The target is the Fe-S cluster assembly protein HesB from Chloroflexota, possibly one domain of it: MSIEVTDNAKMELLKTLERLSLEDGQYLRLTTPPSWTGPGDFGIVLDTEQDFDTKIEFNEQVVLLINEQLLSQYEKVIFDFKETPEGLSFALDIY

The starting binder is a nanobody: QVQLQESGGGLVQAGGSLRLSCAASGRTDSIDDMAWFRQTPGKEREFVAAINRAGNFSLYADSVKGRLTISRGNAKNTVSLQMNVLKPDDTAVYYCAAVRDPSSKEYDYWGQGTQVTVSS

Structure prediction before any mutation:
């Protein structure tokens, strides 16, 4: 089981955090169904740290939380920021 | 320059719904992310929701997730906020905001705000 968060995704996540100026203890979290109830196969939400979160860092900052439960659902996952048919966006590629 | 104009605010009973809209005008071809913020008197402005230019990625404050939905028009110069199951704590002035271009590290453009009042 593996997940990769690309540098492209990390850079865009850091930019997002800079624009929001979140309070201490607030993070971005990658979610998938059934926890994600919005459009598409995944989402990013603001949340507090929970047990069994993996913290993804970029430039010595935590840019994303990924829970162990999400990691256990898939064999290999890549979270990227790239061109998609709908335009430039985050993408979650499952293998 | 870009100007943002909010609409759709008003008075609603708790549990009710409202839909806010924001239209960007002027030199809108480079506007990137758009967002909603809100503010009550005596408090700092609070993030509510954001959406990317493509309209295929959105982000929500924890206090509103599951109740509010942000969406972006096909021309990319409008954004809406569908507000459901409203609570008195949602009473605030709601501001539309936009990022000037992809390289910007802050929201550069702000609307004048629209009042939302939720009565019990």
């Amino acid at each position: 089981m593996s997940i990769e968060v690309t540098d492209n995704a990390k850079m865009e996540l850091l930019k997002t955090l800079e624009r929001l100026s979140l309070e201490d203890g607030q993070y971005l979290r990658l979610t998938t169904p059934p926890s994600w109830t919005g459009p598409g196969d995944f989402g990013i939400v603001l949340d507090t740290e929970q047990d069994f979160d993996t913290k993804i860092e970029f430039n010595e900052q935590v840019v994303l939380l990924i829970n162990e439960q999400l990691l256990s659902q898939y064999e290999k996952v890549i979270f990227d920021f790239k061109e998609t048919p709908e335009g430039l966006s985050f993408a979650l590629d499952i293998y | 320059q870009v100007q943002l104009q909010e609409s759709g605010g008003g008075l609603v009973q708790a549990g009710g719904s409202l839909r806010l809209s924001c239209a960007a005008s002027g030199r809108t071809d480079s506007i990137d992310d758009m967002a909603w913020f809100r503010q009550t008197p005596g408090k700092e402005r609070e993030f509510v929701a954001a959406i990317n230019r493509a309209g295929n990625f959105s982000l929500y404050a924890d206090s509103v997730k599951g109740r509010l939905t942000i969406s972006r028009g096909n021309a990319k110069n409008t954004v809406s906020l569908q507000m459901n199951v409203l609570k008195p704590d949602d009473t605030a002035v709601y501001y539309c905001a936009a990022v000037r271009d992809p390289s910007s590290k802050e929201y550069d453009y702000w609307g004048q705000g629209t009042q939302v009042t939720v009565s019990s």

Numbering is sequential along each chain, with no antibody scheme. The site has a helical side, carrying Lys15, Glu18, Arg19 and Leu20, and a strand side, carrying Ile44, Leu46, Ser89 and Phe90. Our nanobody starts with CDR1 and CDR3 facing Arg19, and CDR2 against the strands. Nothing here is measured: the structures are modelled, and each effect on binding is a call from how the modelled interface is rated.

## Step 1: position 56

We change asparagine 56 to tyrosine, in CDR2, and predicted binding is greatly reduced. Asn56 donates or accepts a hydrogen bond with the target's Ser89. With tyrosine the complex cannot be placed reliably; perhaps the ring is too bulky for that spot.

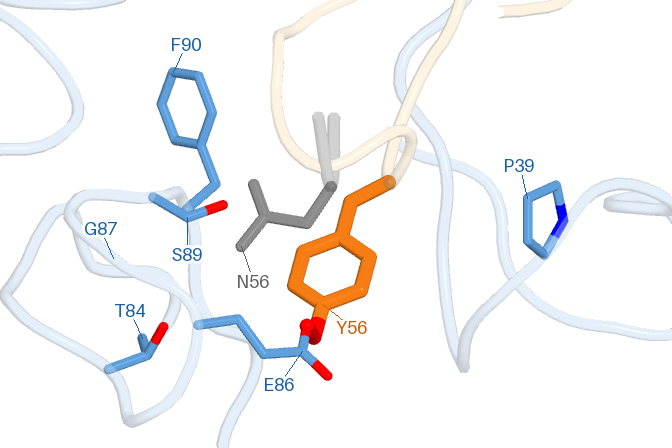
Asparagine 56 to tyrosine near Glu86, Ser89 and Phe90, with the old side chain gray, the new one orange and target residues blue. Dashes in these pictures mark polar contacts in a single prediction; only those that persist from model to model count as bonds in the text.

## Step 2: positions 57 and 107

Phenylalanine 57 to tryptophan in CDR2, with tyrosine 107 to arginine in CDR3, is predicted to be strongly deleterious. Phe57 rests on the target's Ile44 and Phe90, and Tyr107 on Arg19. Crowding or repulsion between arginines could be responsible, but the new pose is too uncertain to tell.

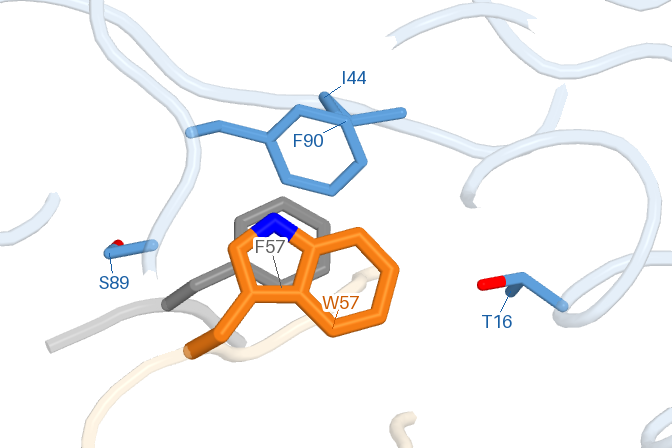
Phenylalanine 57 to tryptophan, with the target's Thr16, Ile44 and Phe90.

## Step 3: position 99

Changing valine 99 to tyrosine, in CDR3, is expected to reduce affinity. The compact valine lies against the target's Arg19. A ring may not fit there, though we have no dependable pose to check.

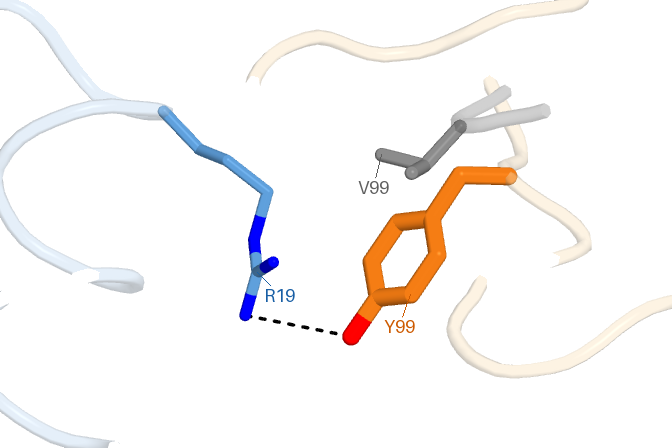
Valine 99 to tyrosine beside the target's Arg19.

## Step 4: positions 99 and 107

For valine 99 to aspartate with tyrosine 107 to tryptophan, the predicted effect is negative. Both original residues touch the target's Arg19. An acid might seem a natural partner, but no trustworthy pose emerges, and we cannot separate the changes. The starting design remains the running best.

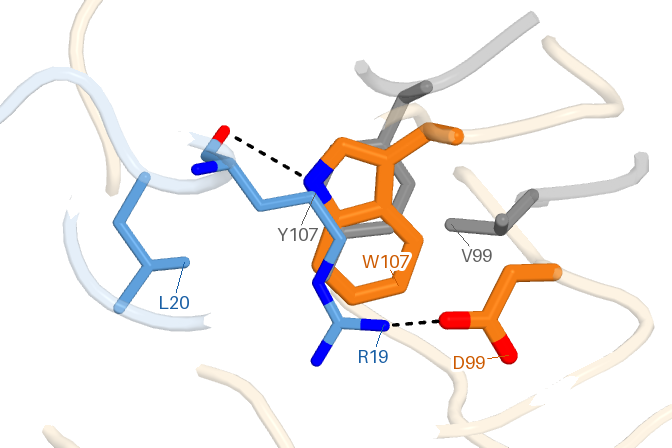
Valine 99 to aspartate and tyrosine 107 to tryptophan, near the target's Arg19 and Leu20.

## Step 5: position 33

With aspartate 33 to glutamate, in CDR1, predicted binding is greatly improved. Both acids form a salt bridge with the target's Arg19, but glutamate reaches one carbon farther, which may let the nanobody settle better. The binder's Ser58 gains a backbone hydrogen bond with Ile44, Ala54 meets Glu86, and Phe57 meets Gly43, while Leu59 leaves Leu28 and Pro102 loses its bond to Lys15. This becomes the running best.

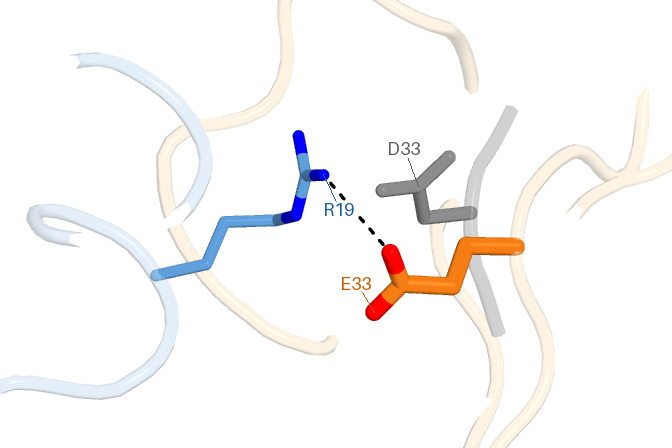
Aspartate 33 to glutamate, with the target's Arg19.

## Step 6: positions 54 and 106

Alanine 54 to serine in CDR2, plus glutamate 106 to phenylalanine in CDR3, is predicted to be deleterious. Position 54 still touches the target's Glu86, and position 106 still only grazes Arg19, so the contacts leave this result unexplained.

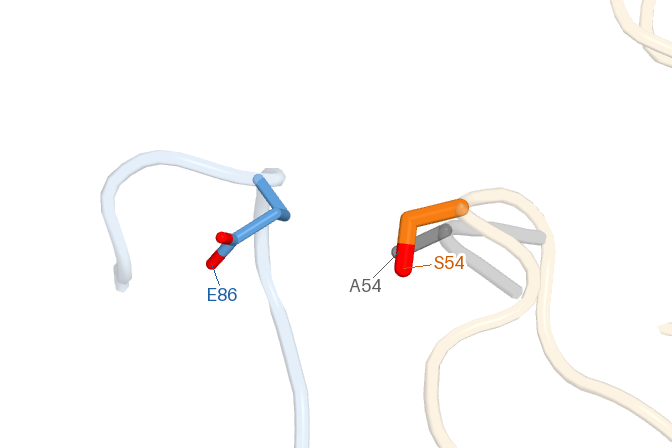
Alanine 54 to serine beside the target's Glu86.

## Step 7: position 59

Next comes leucine 59 to glutamine, in CDR2, and predicted binding is reduced. Leucine sits against the target's Ile44 and Leu46; glutamine keeps only Ile44. The binder also loses Asn56's bond to Ser89 and Thr69's contact with Pro39. A polar amide probably suits this greasy patch poorly.

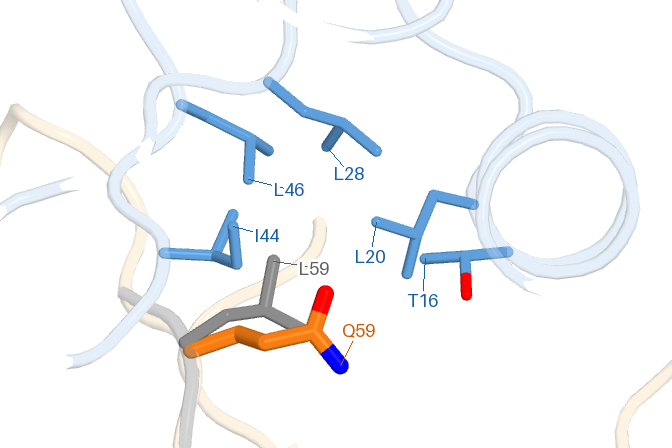
Leucine 59 to glutamine among the target's Leu20, Leu28, Ile44 and Leu46.

## Step 8: position 104

Serine 104 to glutamate, in CDR3, has a negative predicted effect. Serine hydrogen bonds to the target's Arg19 through the backbone, whereas glutamate scarcely reaches that residue. The added charge buys no salt bridge.

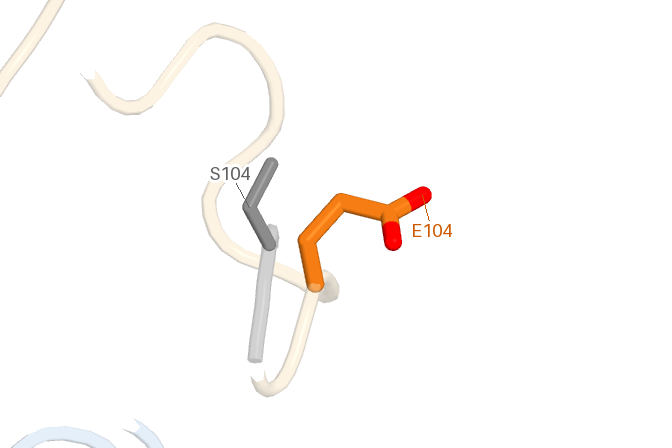
Serine 104 to glutamate, with no target residue close enough to draw.

## Step 9: positions 56 and 58

Together, asparagine 56 to lysine and serine 58 to tryptophan are expected to reduce affinity sharply. Lys56 trades the hydrogen bond with the target's Ser89 for contact with Phe42. Trp58 keeps the backbone bond to Ile44 and adds contact with Trp36. Elsewhere, the binder's Lys65 gains a salt bridge with Asp47 and Leu59 reaches Val45, while Phe57 leaves Gly43. New contacts, then, need not mean a better interface.

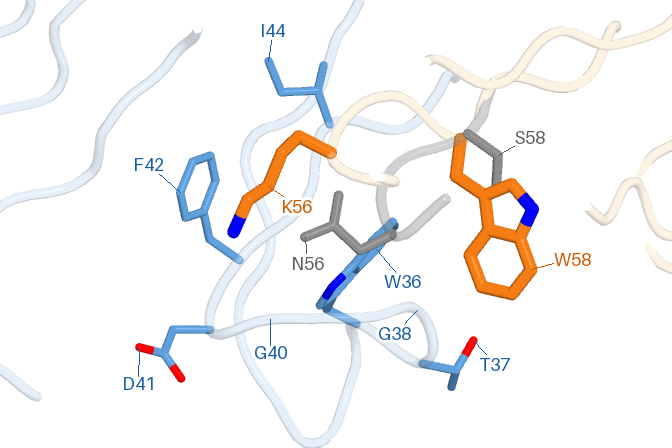
Asparagine 56 to lysine and serine 58 to tryptophan near the target's Trp36, Phe42 and Ile44, with the old binder laid onto the new pose.

## Step 10: position 59

When we change leucine 59 to tryptophan, predicted binding is reduced. The ring keeps the target's Ile44 and reaches Thr16, but gives up Leu46. Like glutamine, it loses that one partner, suggesting that shape matters here as well as hydrophobicity.

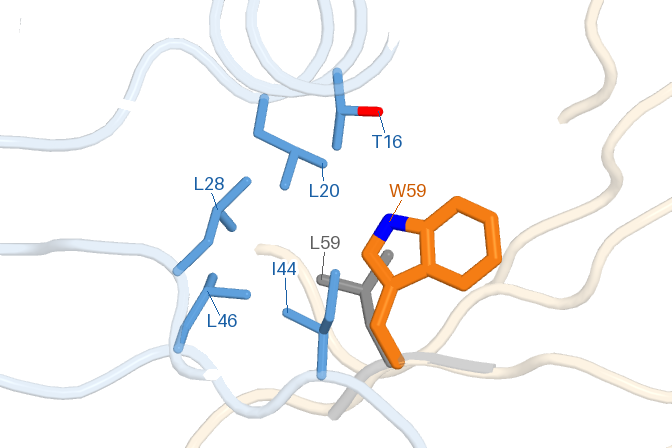
Leucine 59 to tryptophan, with the target's Thr16, Ile44 and Leu46.

## Step 11: position 105

Lysine 105 to glutamate, in CDR3, is predicted to be neutral. Lysine lies against the target's Glu18, and glutamate puts a like charge near it. Exposure to solvent may soften the repulsion. We keep lysine.

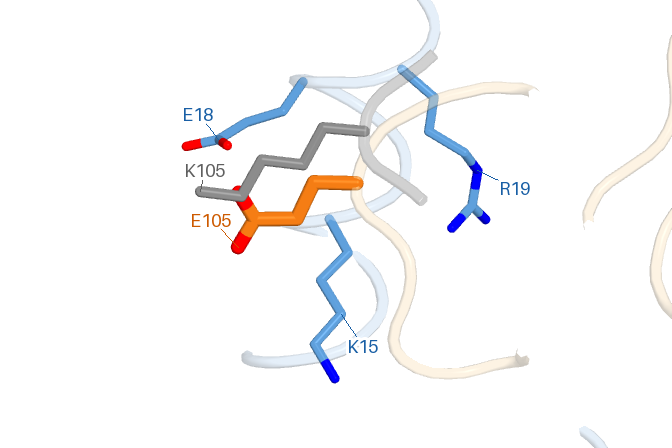
Lysine 105 to glutamate near the target's Lys15, Glu18 and Arg19.

## Step 12: positions 56 and 100

For asparagine 56 to serine with arginine 100 to serine, the predicted effect is strongly negative. Ser56 preserves the bond to the target's Ser89, and position 100, in CDR3, has no lasting target contact either way. The binder's Leu59 gains Leu28 and Val45, while Thr69 loses Pro39. These shifts do not account for so large a drop.

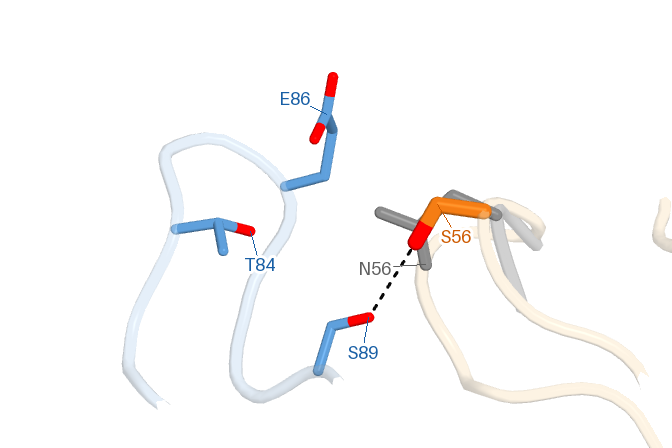
Asparagine 56 to serine, with the target's Thr84, Glu86 and Ser89.

## Step 13: positions 104 and 105

Serine 104 to threonine with lysine 105 to asparagine is expected to enhance affinity. Thr104 loses serine's backbone bond to the target's Arg19. Asn105, in place of lysine's contact with Glu18, lies against Lys15 and hydrogen bonds to its backbone and to Arg19. An amide, both donor and acceptor, plausibly suits this mix of charges, but the credit belongs to the pair. Both changes join the running best.

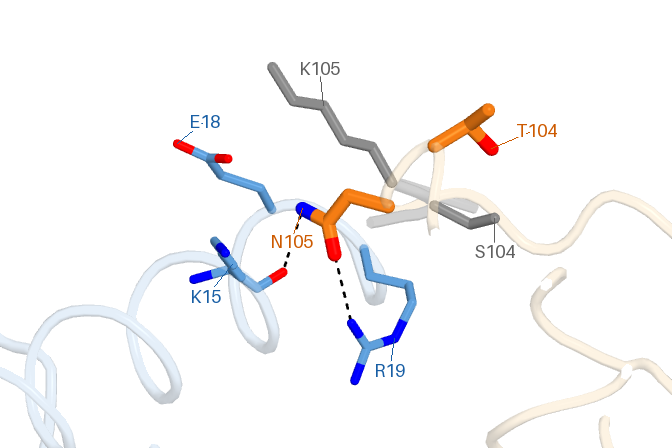
Serine 104 to threonine and lysine 105 to asparagine, by the target's Lys15, Glu18 and Arg19.

## Step 14: position 33

Now we change glutamate 33 to aspartate, and predicted binding is reduced. The salt bridge with the target's Arg19 survives. This mirrors step 5 and supports the inference that reach matters along with charge.

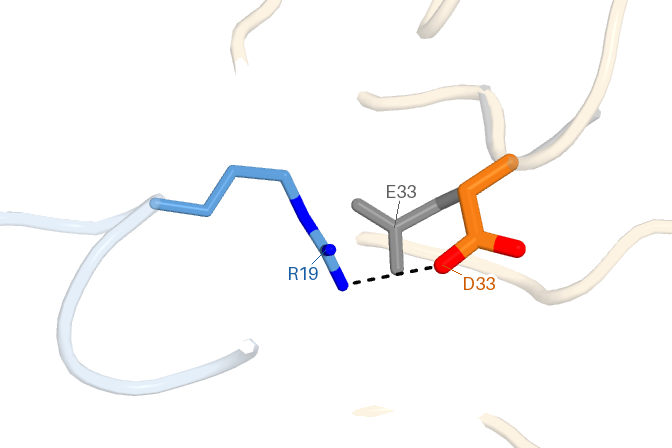
Glutamate 33 to aspartate, with the target's Arg19.

## Step 15: position 57

Phenylalanine 57 to leucine is predicted to be beneficial. The ring touches the target's Phe42, Gly43, Ile44 and Phe90; leucine touches only Ile44, and the pose shifts. The binder's Asn56 now rests on Phe42 and bonds backbone to backbone with Ile44. Asn52 loses Ser89, Ala54 loses Glu86, Tyr60 loses Trp36, and Asp32 approaches the like-charged Glu12. The smaller side chain may let CDR2 pair more closely with the target's strand. This is the new running best.

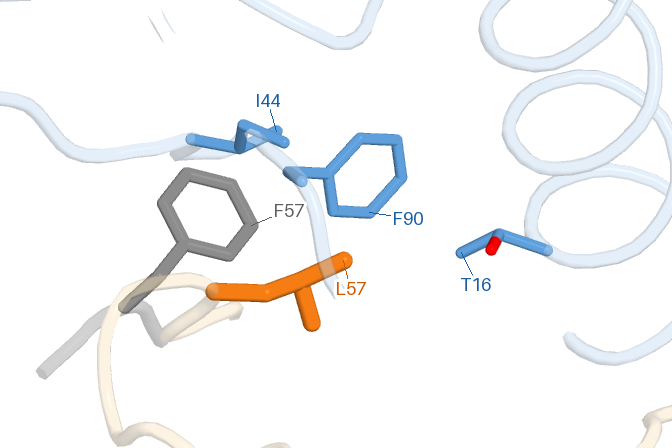
Phenylalanine 57 to leucine near the target's Thr16, Ile44 and Phe90, with the old binder laid onto the new pose.

## Step 16: positions 59 and 105

With leucine 59 to threonine and asparagine 105 to glutamate, predicted binding is greatly reduced. Thr59 keeps the target's Val45 and Leu46 but loses Leu28 and Ile44. In the shifted pose Asn105 hydrogen bonds to Glu18; glutamate merely touches it and Lys15. The binder's Arg53 gains a bond to the backbone of Glu86. Thinner hydrophobic packing and the lost hydrogen bond could both contribute.

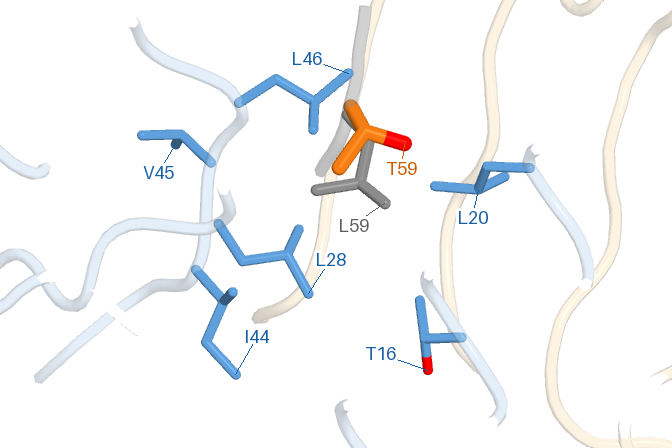
Leucine 59 to threonine among the target's Leu28, Ile44, Val45 and Leu46.

## What this target wants

The overall best design comes from step 15: QVQLQESGGGLVQAGGSLRLSCAASGRTDSIDEMAWFRQTPGKEREFVAAINRAGNLSLYADSVKGRLTISRGNAKNTVSLQMNVLKPDDTAVYYCAAVRDPSTNEYDYWGQGTQVTVSS

It carries Glu33, Leu57, Thr104 and Asn105. Its modelled interface is confident, and its predicted binding is greatly improved over the start.

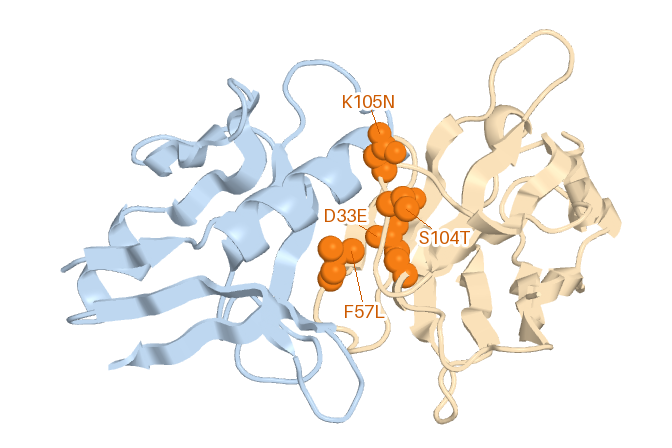
The final complex, target pale blue and binder pale orange, with side chains that differ from the start as orange spheres.

On the helical side, the predictions favor a long acid, Glu33, paired with the target's Arg19, with the binder's Val99 and Tyr107 lying against that same arginine. They favor small, uncharged polar residues at 104 and 105, tested as a pair, which in the final pose hydrogen bond to Arg19 and Glu18.

On the strand side, they favor leucine at both 57 and 59, with Leu59 covering the target's Leu28, Ile44, Val45 and Leu46, and framework Phe47 against Leu20 and Leu46. The backbones of the binder's Asn56 and Ser58 pair with Ile44.

They argue against tyrosine at 56 or 99, glutamine or tryptophan at 59, glutamate at 104, and shortening the acid at 33. For this target, the predictions favor modest side chains that fit over added bulk.